Reading side-chain replacements in a minibinder against GldH

How can a small helical protein grip a surface that is partly greasy and partly charged? The gliding motility lipoprotein GldH from Salinivirgaceae poses this problem. Its site combines strands bearing nonpolar and polar side chains with loops that mix methionines, acids and an arginine. A binder must cover the nonpolar parts while offering partners to any polar groups it buries.

Target sequence: MKNVSLLLFVMLFAFFGCDRNSVLDQYSSMSKEQWHMDSLKHFQFNIDDSLAIYSMYLNIRNTGEYGYSNLIIFADTDLPGEQHIRDTINCILADDKGEWLGSGFGSIWTNKIPYKTRVRFPRTGKYELTLQHGMREEELEGITDIGVRIEKLN

Starting binder, 67 residues: VDDEEKKFKNVEELVEYLINKYNEPGGSARFLERQVEYQYKQLKKGEITLEELEKEFIKLAKLVKKR

Here is the predicted structure of the unmutated complex.
Amino acid sequence: MKNVSLLLFVMLFAFFGCDRNSVLDQYSSMSKEQWHMDSLKHFQFNIDDSLAIYSMYLNIRNTGEYGYSNLIIFADTDLPGEQHIRDTINCILADDKGEWLGSGFGSIWTNKIPYKTRVRFPRTGKYELTLQHGMREEELEGITDIGVRIEKLN
Amino acid sequence: VDDEEKKFKNVEELVEYLINKYNEPGGSARFLERQVEYQYKQLKKGEITLEELEKEFIKLAKLVKKR
Repeated sequence: MKNVSLLLFVMLFAFFGCDRNSVLDQYSSMSKEQWHMDSLKHFQFNIDDSLAIYSMYLNIRNTGEYGYSNLIIFADTDLPGEQHIRDTINCILADDKGEWLGSGFGSIWTNKIPYKTRVRFPRTGKYELTLQHGMREEELEGITDIGVRIEKLN
Repeated sequence: VDDEEKKFKNVEELVEYLINKYNEPGGSARFLERQVEYQYKQLKKGEITLEELEKEFIKLAKLVKKR
């Protein structure tokens, strides 16, 4: 009988592990760690409360083979109401000595880059964020994943 | 200061102009066409000036840092 009670407790604990403040937390992986300039990465999300405060982050995973200290990202947002905004984001991935700034795990460094913090969205509805690299190469080597995290702040 | 705005038939002419003017090794011509395609459309619509486009082009070129 104690084993059944422990199982129910573990199952209940597993349900409480969900991230309830996340509006979007998604990665798009690169085939063979190669990101072509025409390979656009699309992220869709819904905003249900235009009066709430949100923060947006870009998550970038790089290998030691990445040849630059930064990653330039073009972020195109399609808003409800046929509005479009383009931002250019300079993501710093290594310091002046060439040491990776991300959190290392194996041979992969993970970077969480603030994009827009403590902001409101102008309207409720469906948004699409599209990411494109702005580096001066057609085929960019050494980026394994690009992700978007959007969280609702209380 | 030239009062006439330069006109470009296509984005390829704009890229050739930028490469020649700034003598900057910035990647393949195809990459540069994709990089400025949005701004080229804005230029054709009169939403930005050529000067504004050139400033952004130079800014992006200076941002790339080899490790």

All structures and effects here are computed, and none has been confirmed by experiment. Each variant is made from and compared with the reference, the best design so far. Replacements always refer to the binder.

What do G27D and R34K in helix 3 do alongside R67M at the chain's end? Prediction: the variant binds worse. In the reference, binder Gly27 grazes target Arg136, Arg34 forms a salt bridge with target Asp38, and Arg67 lies against target Tyr68, Gly98 and Trp100, with hydrogen bonds to the target backbone. Methionine lacks arginine's side-chain donors, but the variant has no reliable pose from which to assign blame.

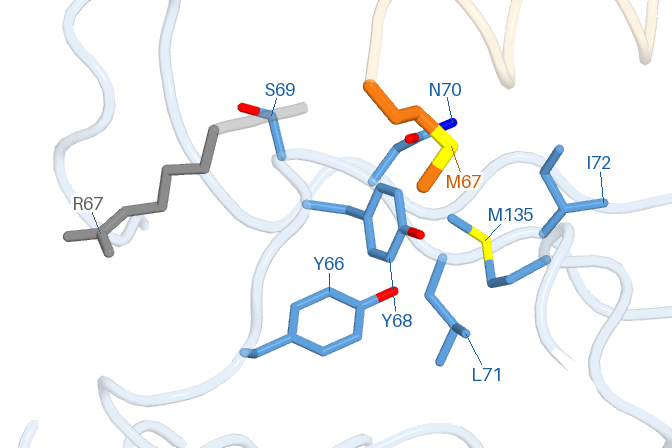
R67M overlaid on the reference pose near target Tyr68, Ser69 and Asn70, with the old side chain gray, the new one orange and target residues blue. In every panel, a dashed line is a polar contact in that particular model; the text counts only contacts that most of the models share.

How does the combination R30L, R34Y, V64L and K66R fare? Prediction: it is expected to reduce affinity. Binder Arg30 and Arg34 both pair with target Asp38, while Val64 and Lys66 rest on target Tyr68. Removing both charges from helix 3 may leave the acid unpartnered, though the variant's placement is too uncertain to tell.

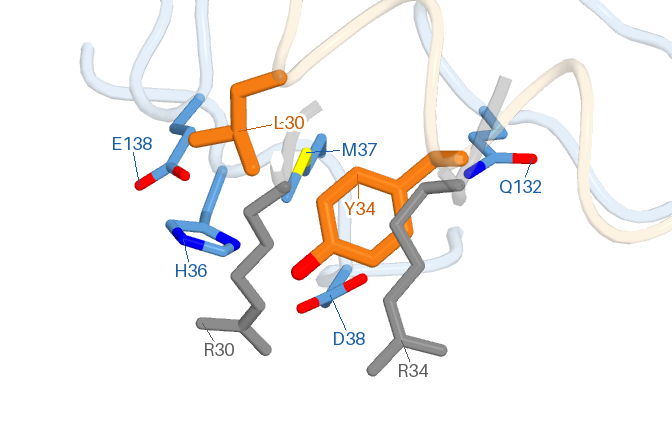
R34Y and R30L overlaid on the reference pose near target Met37, Asp38 and Glu138.

What follows from G26P and Q35F, with A61M and V64P in helix 4? Prediction: affinity is about unchanged. Binder Phe35 lies on target Phe74 as the glutamine did, Met61 still only brushes target Arg136, and Pro64 adds target Ile72 to the valine's contacts. Position 26 loses its backbone hydrogen bond to target Arg136, which gains binder Glu24 as a partner. Other contacts with target Met37, Phe74 and Glu138 disappear, so gains and losses may cancel.

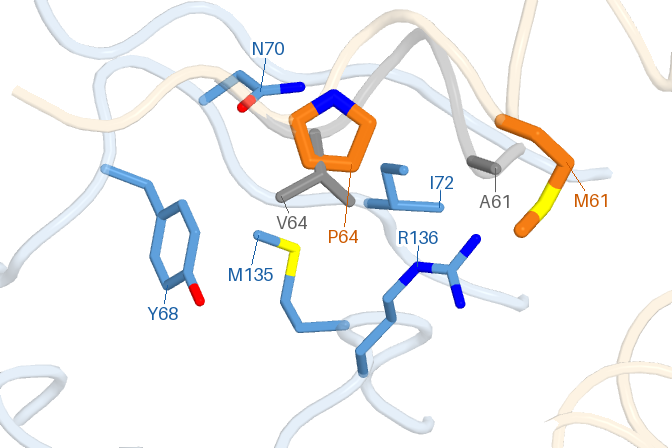
V64P and A61M near target Tyr68, Ile72, Met135 and Arg136.

What does R67I do alone? Prediction: there is no clear change. Isoleucine cannot make the side-chain hydrogen bonds of binder Arg67, so the terminal arginine may contribute little. This is tentative, because the variant cannot be placed with confidence.

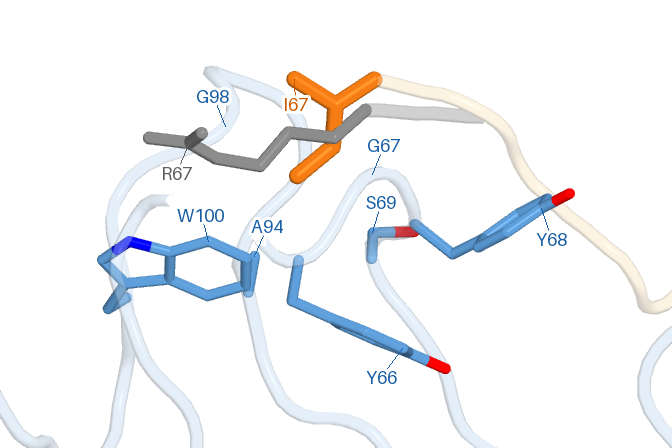
R67I near target Tyr68, Gly98 and Trp100.

How do S28Q and R30K in helix 3 combine with R67Y? Prediction: the effect is negative. Binder Ser28 hydrogen-bonds to target Glu138, and Arg30 touches target Met37 while pairing with Asp38. The replacements retain polarity at 28 and charge at 30 but alter their reach. With no dependable pose, the cause stays open.

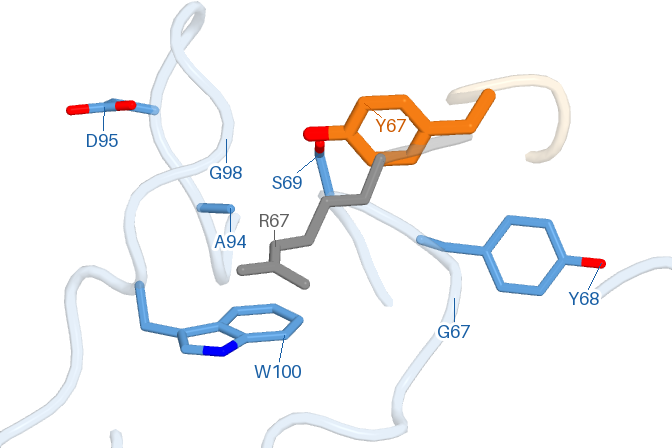
R67Y overlaid on the reference pose near target Tyr68, Gly98 and Trp100.

What is the effect of L63F in helix 4? Prediction: a loss of affinity. Binder Leu63 sits against target Ile72, with its backbone hydrogen-bonded to target Asn70. A broad, rigid ring may fit this strand surface poorly, although no trustworthy pose shows a clash.

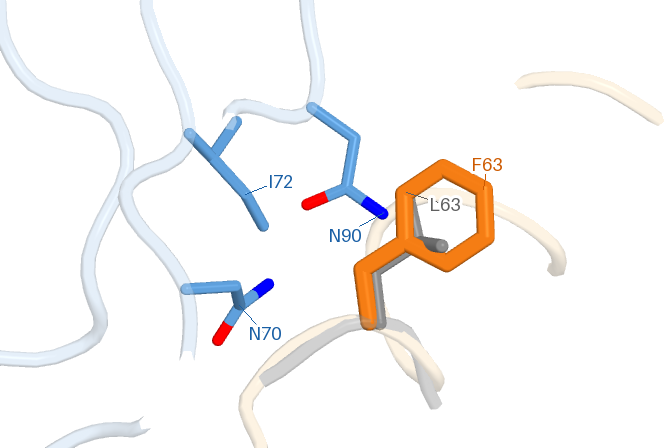
L63F near target Asn70, Ile72 and Asn90.

And Q35R, in helix 3? Prediction: this variant binds worse. Binder Gln35 rests on target Phe74. Arginine would bring a positive charge to a nonpolar patch near target Arg86 and Arg136, a plausible cost, but its actual position is unresolved.

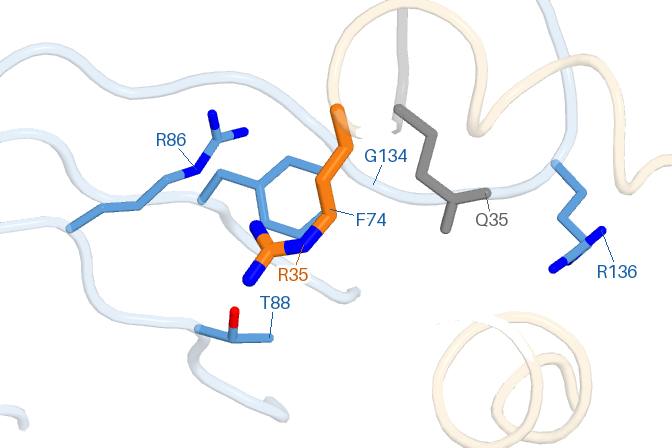
Q35R overlaid on the reference pose near target Phe74, Arg86 and Arg136.

What happens with Q35D, Y38F, K65M and R67Y? Prediction: the set is expected to reduce affinity. Binder Tyr38, which lies on target His84 and Arg86, loses its hydroxyl. Binder Lys65 bonds to target Ser69 and Asn70 through its backbone, which methionine could also do. Aspartate again puts a charge beside target Phe74, but four replacements and an uncertain pose prevent attribution.

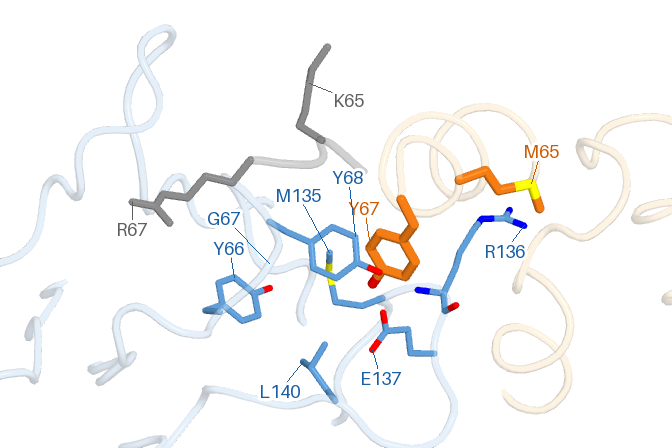
R67Y and K65M overlaid on the reference pose near target Tyr68, Met135 and Arg136.

How do R30H, F31Y, A61E and K66T compare with the reference? Prediction: a loss. Binder Phe31 nestles against target Met37 and the loop from Gly134 to Arg136, where an added hydroxyl might need a partner. Histidine at 30 is a poor substitute in the salt bridge to target Asp38. Both explanations are conjecture, since no convincing pose emerges.

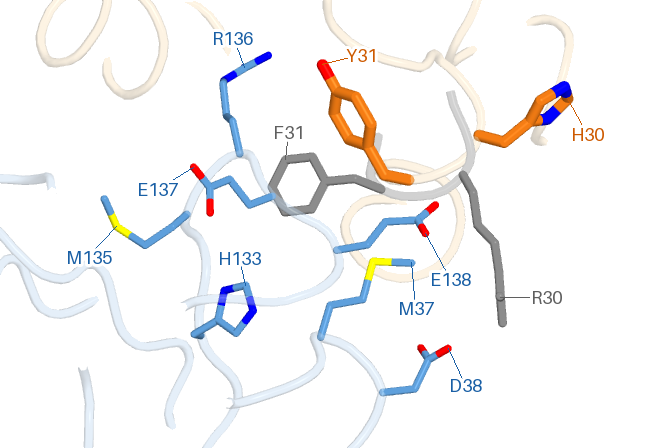
F31Y and R30H overlaid on the reference pose near target Met37, Asp38, Met135 and Arg136.

What does G26K do near the start of helix 3? Prediction: it is expected to enhance affinity, and the variant becomes the reference. Binder Lys26 makes no lasting target contact and gives up the glycine's backbone bond to target Arg136. Elsewhere, binder Glu24 pairs with that arginine, Phe31 trades target Met135 for Glu137, and the Arg34 backbone bonds to target Arg86. Binder Ser28 leaves target Glu138, and Leu60 leaves target Phe74. The benefit appears indirect, perhaps a reseating of the helix. Proline here brought some of the same shifts without a net gain, though among other replacements.

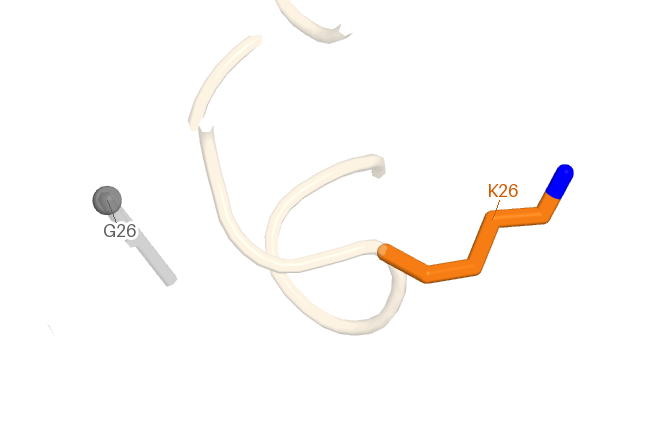
G26K with the previous binder overlaid on the new pose, and no target residue close enough to be drawn.

What comes of E12D in helix 2, together with Q39E, L63M and V64L? Prediction: the variant binds far worse. Binder Glu12 and Gln39 have no persistent target contacts, while Leu63 now touches target Asn90 and Val64 covers target Tyr68 and Met135. No reliable pose results, and these contacts do not explain so large a loss.

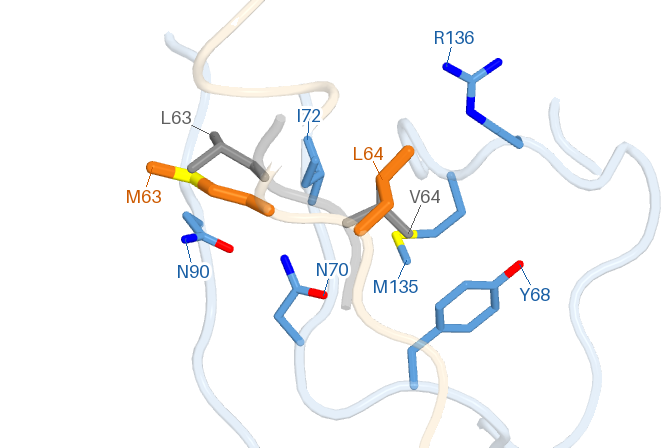
V64L and L63M near target Tyr68, Ile72, Asn90 and Met135.

How does the set R30K, Q35F, L60Y and L63M perform? Prediction: a large gain, and all four carry into the new reference. Binder Phe35 covers target Phe74 and Thr88. Binder Tyr60 lies on target Ile72 and Phe74 and hydrogen-bonds to the Gly134 backbone, which leucine's side chain cannot do. Binder Met63 spreads over target Ile72, Thr88 and Asn90. Binder Lys30 pairs with target Glu138 instead of Asp38, while Arg34 gains hydrogen bonds to the backbone of target Met37 and Met135. Fuller coverage of the strands probably helps, but no single replacement earns the credit; each except L60Y has already appeared in a variant with no predicted gain.

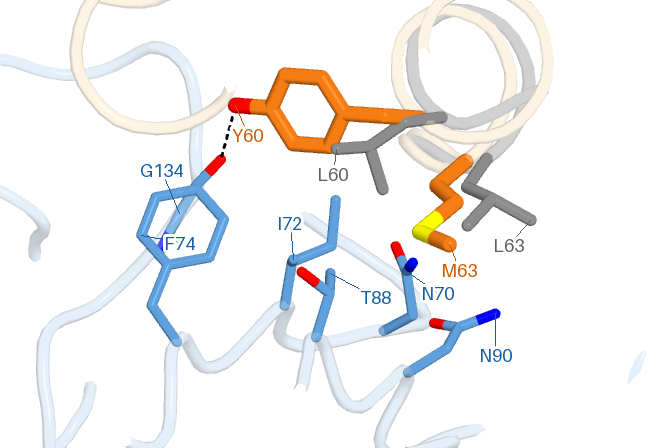
L63M and L60Y near target Ile72, Phe74, Thr88, Asn90 and Gly134.

What do E24D, in the loop before helix 3, F31V and R34K do together? Prediction: the effect is strongly negative. Binder Asp24 keeps the salt bridge to target Arg136. Binder Val31 still touches target Met37 but loses the ring's contacts with Arg136 and Glu137. Binder Lys34 lacks the arginine's hydrogen bonds to the backbone of target Met37, His133 and Met135. Either of these two losses could loosen the hold on the loops.

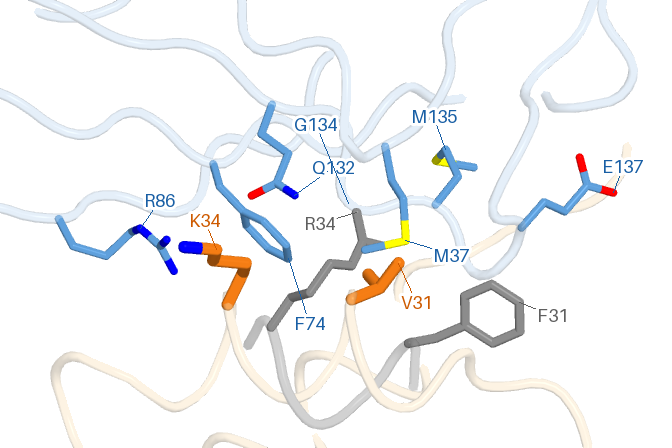
R34K and F31V near target Met37, Phe74, Gly134 and Met135.

What does S28D do by itself? Prediction: affinity stays about level. Binder Ser28, now hydrogen-bonded to target Arg136, gives way to an aspartate that forms a salt bridge with it. That arginine already pairs with binder Glu24, so a second acid may add little. The reference is unchanged.

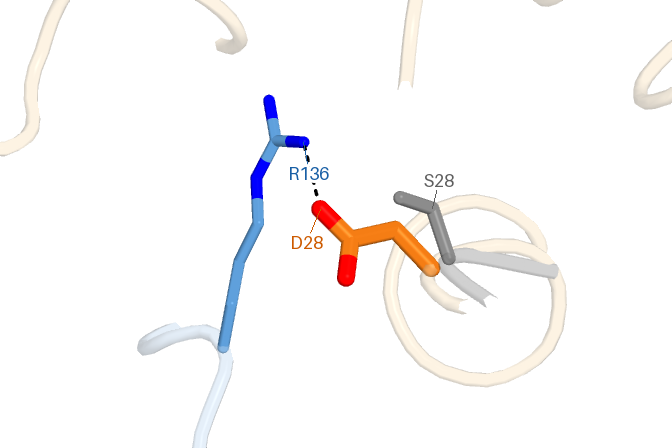
S28D beside target Arg136.

How does a variant with P25R, R34K, K65R and K66R fare? Prediction: it is expected to reduce affinity greatly. Binder Arg25 loses the proline's faint contact with target Arg136, while Arg65 and Arg66 add hydrogen bonds to target Ser69 and Tyr68. Binder Lys34 pairs with target Asp38 but again lacks the three bonds to the target backbone. The repetition suggests that positive charge alone is insufficient at 34, though R34K is never tested in isolation.

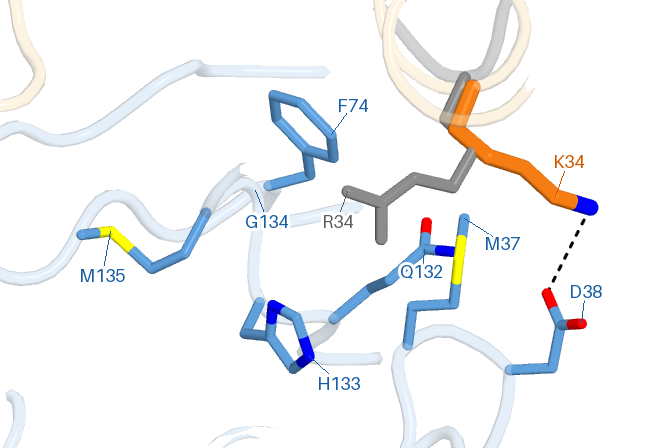
R34K near target Met37, Asp38, His133 and Met135.

What results from S28D with V64L and K66G? Prediction: the variant binds better and becomes the reference. Binder Asp28 again pairs with target Arg136. Binder Leu64 leaves target Tyr68, keeps Met135 and reaches Ile72 and Arg136. Binder Gly66 also lets go of target Tyr68, and the tail trades its backbone bonds to target Gly67, Ser69 and Asn70 for one to Asn90. Since S28D alone is neutral, the gain probably involves V64L, K66G or both, perhaps through a flexible tail letting leucine settle.

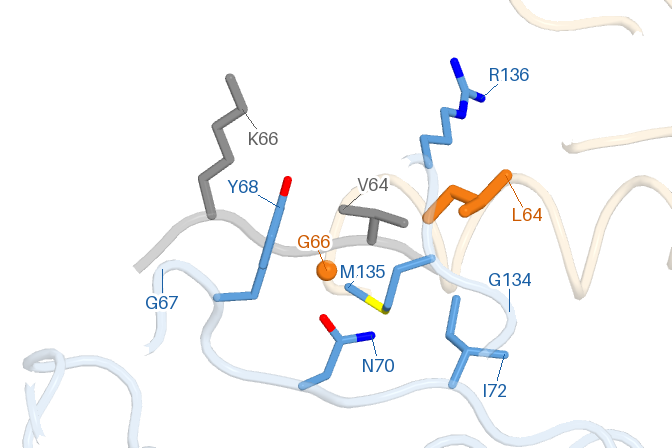
V64L and K66G near target Tyr68, Ile72, Met135 and Arg136.

What is the effect of R34D alone? Prediction: a large loss, with no credible pose. Binder Arg34 lies against target Met37 and Phe74 and hydrogen-bonds to three target backbone positions. Aspartate is short, cannot donate those bonds and brings negative charge near target Asp38. Together with the lysine and tyrosine variants, this suggests a need for arginine's reach and multiple donors.

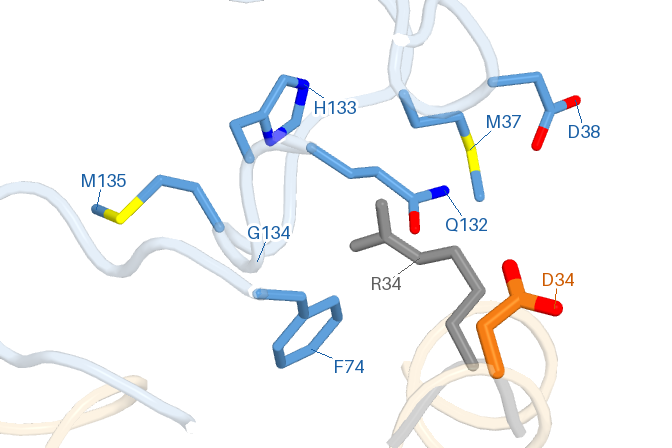
R34D overlaid on the reference pose near target Met37, Asp38, His133 and Met135.

The best design overall carries G26K, S28D, R30K, Q35F, L60Y, L63M, V64L and K66G. It is predicted to bind far better than the start, with a confidently modelled interface.

Final binder: VDDEEKKFKNVEELVEYLINKYNEPKGDAKFLERFVEYQYKQLKKGEITLEELEKEFIKYAKMLKGR

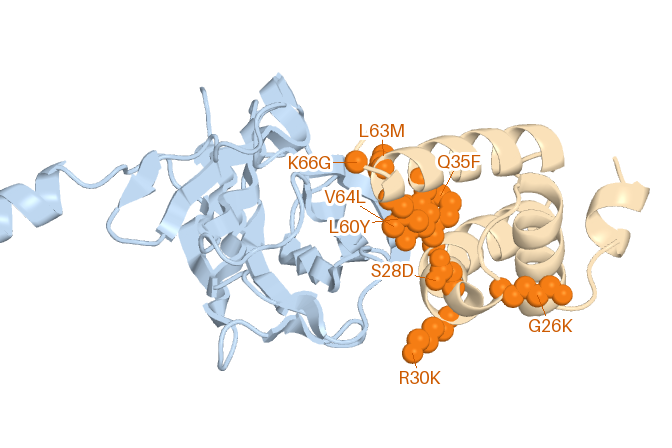
The whole final complex, with the target pale blue, the binder pale orange and side chains that differ from the start as orange spheres.

What does this target want from a binder? The predictions most clearly favor arginine at binder position 34, bonding to the backbone of target Met37, His133 and Met135. They also favor broad, largely nonpolar coverage of target Ile72, Phe74, Thr88 and Met135, supplied jointly by binder Phe35, Tyr60, Met63 and Leu64. Binder Phe31 covers target Met37 and Arg136, and Tyr38 lies on target His84 and Arg86.

Around this core, the favored design offers acids at 24 and 28 to target Arg136, and lysine at 30 to target Glu138. Lysine at 26 is predicted to help indirectly, while the tail's contacts with target Tyr68 appear dispensable. The predictions argue against replacing Arg34, placing a charge at 35 or, in the starting design, putting phenylalanine at 63. Less firmly, they discourage altering Phe31.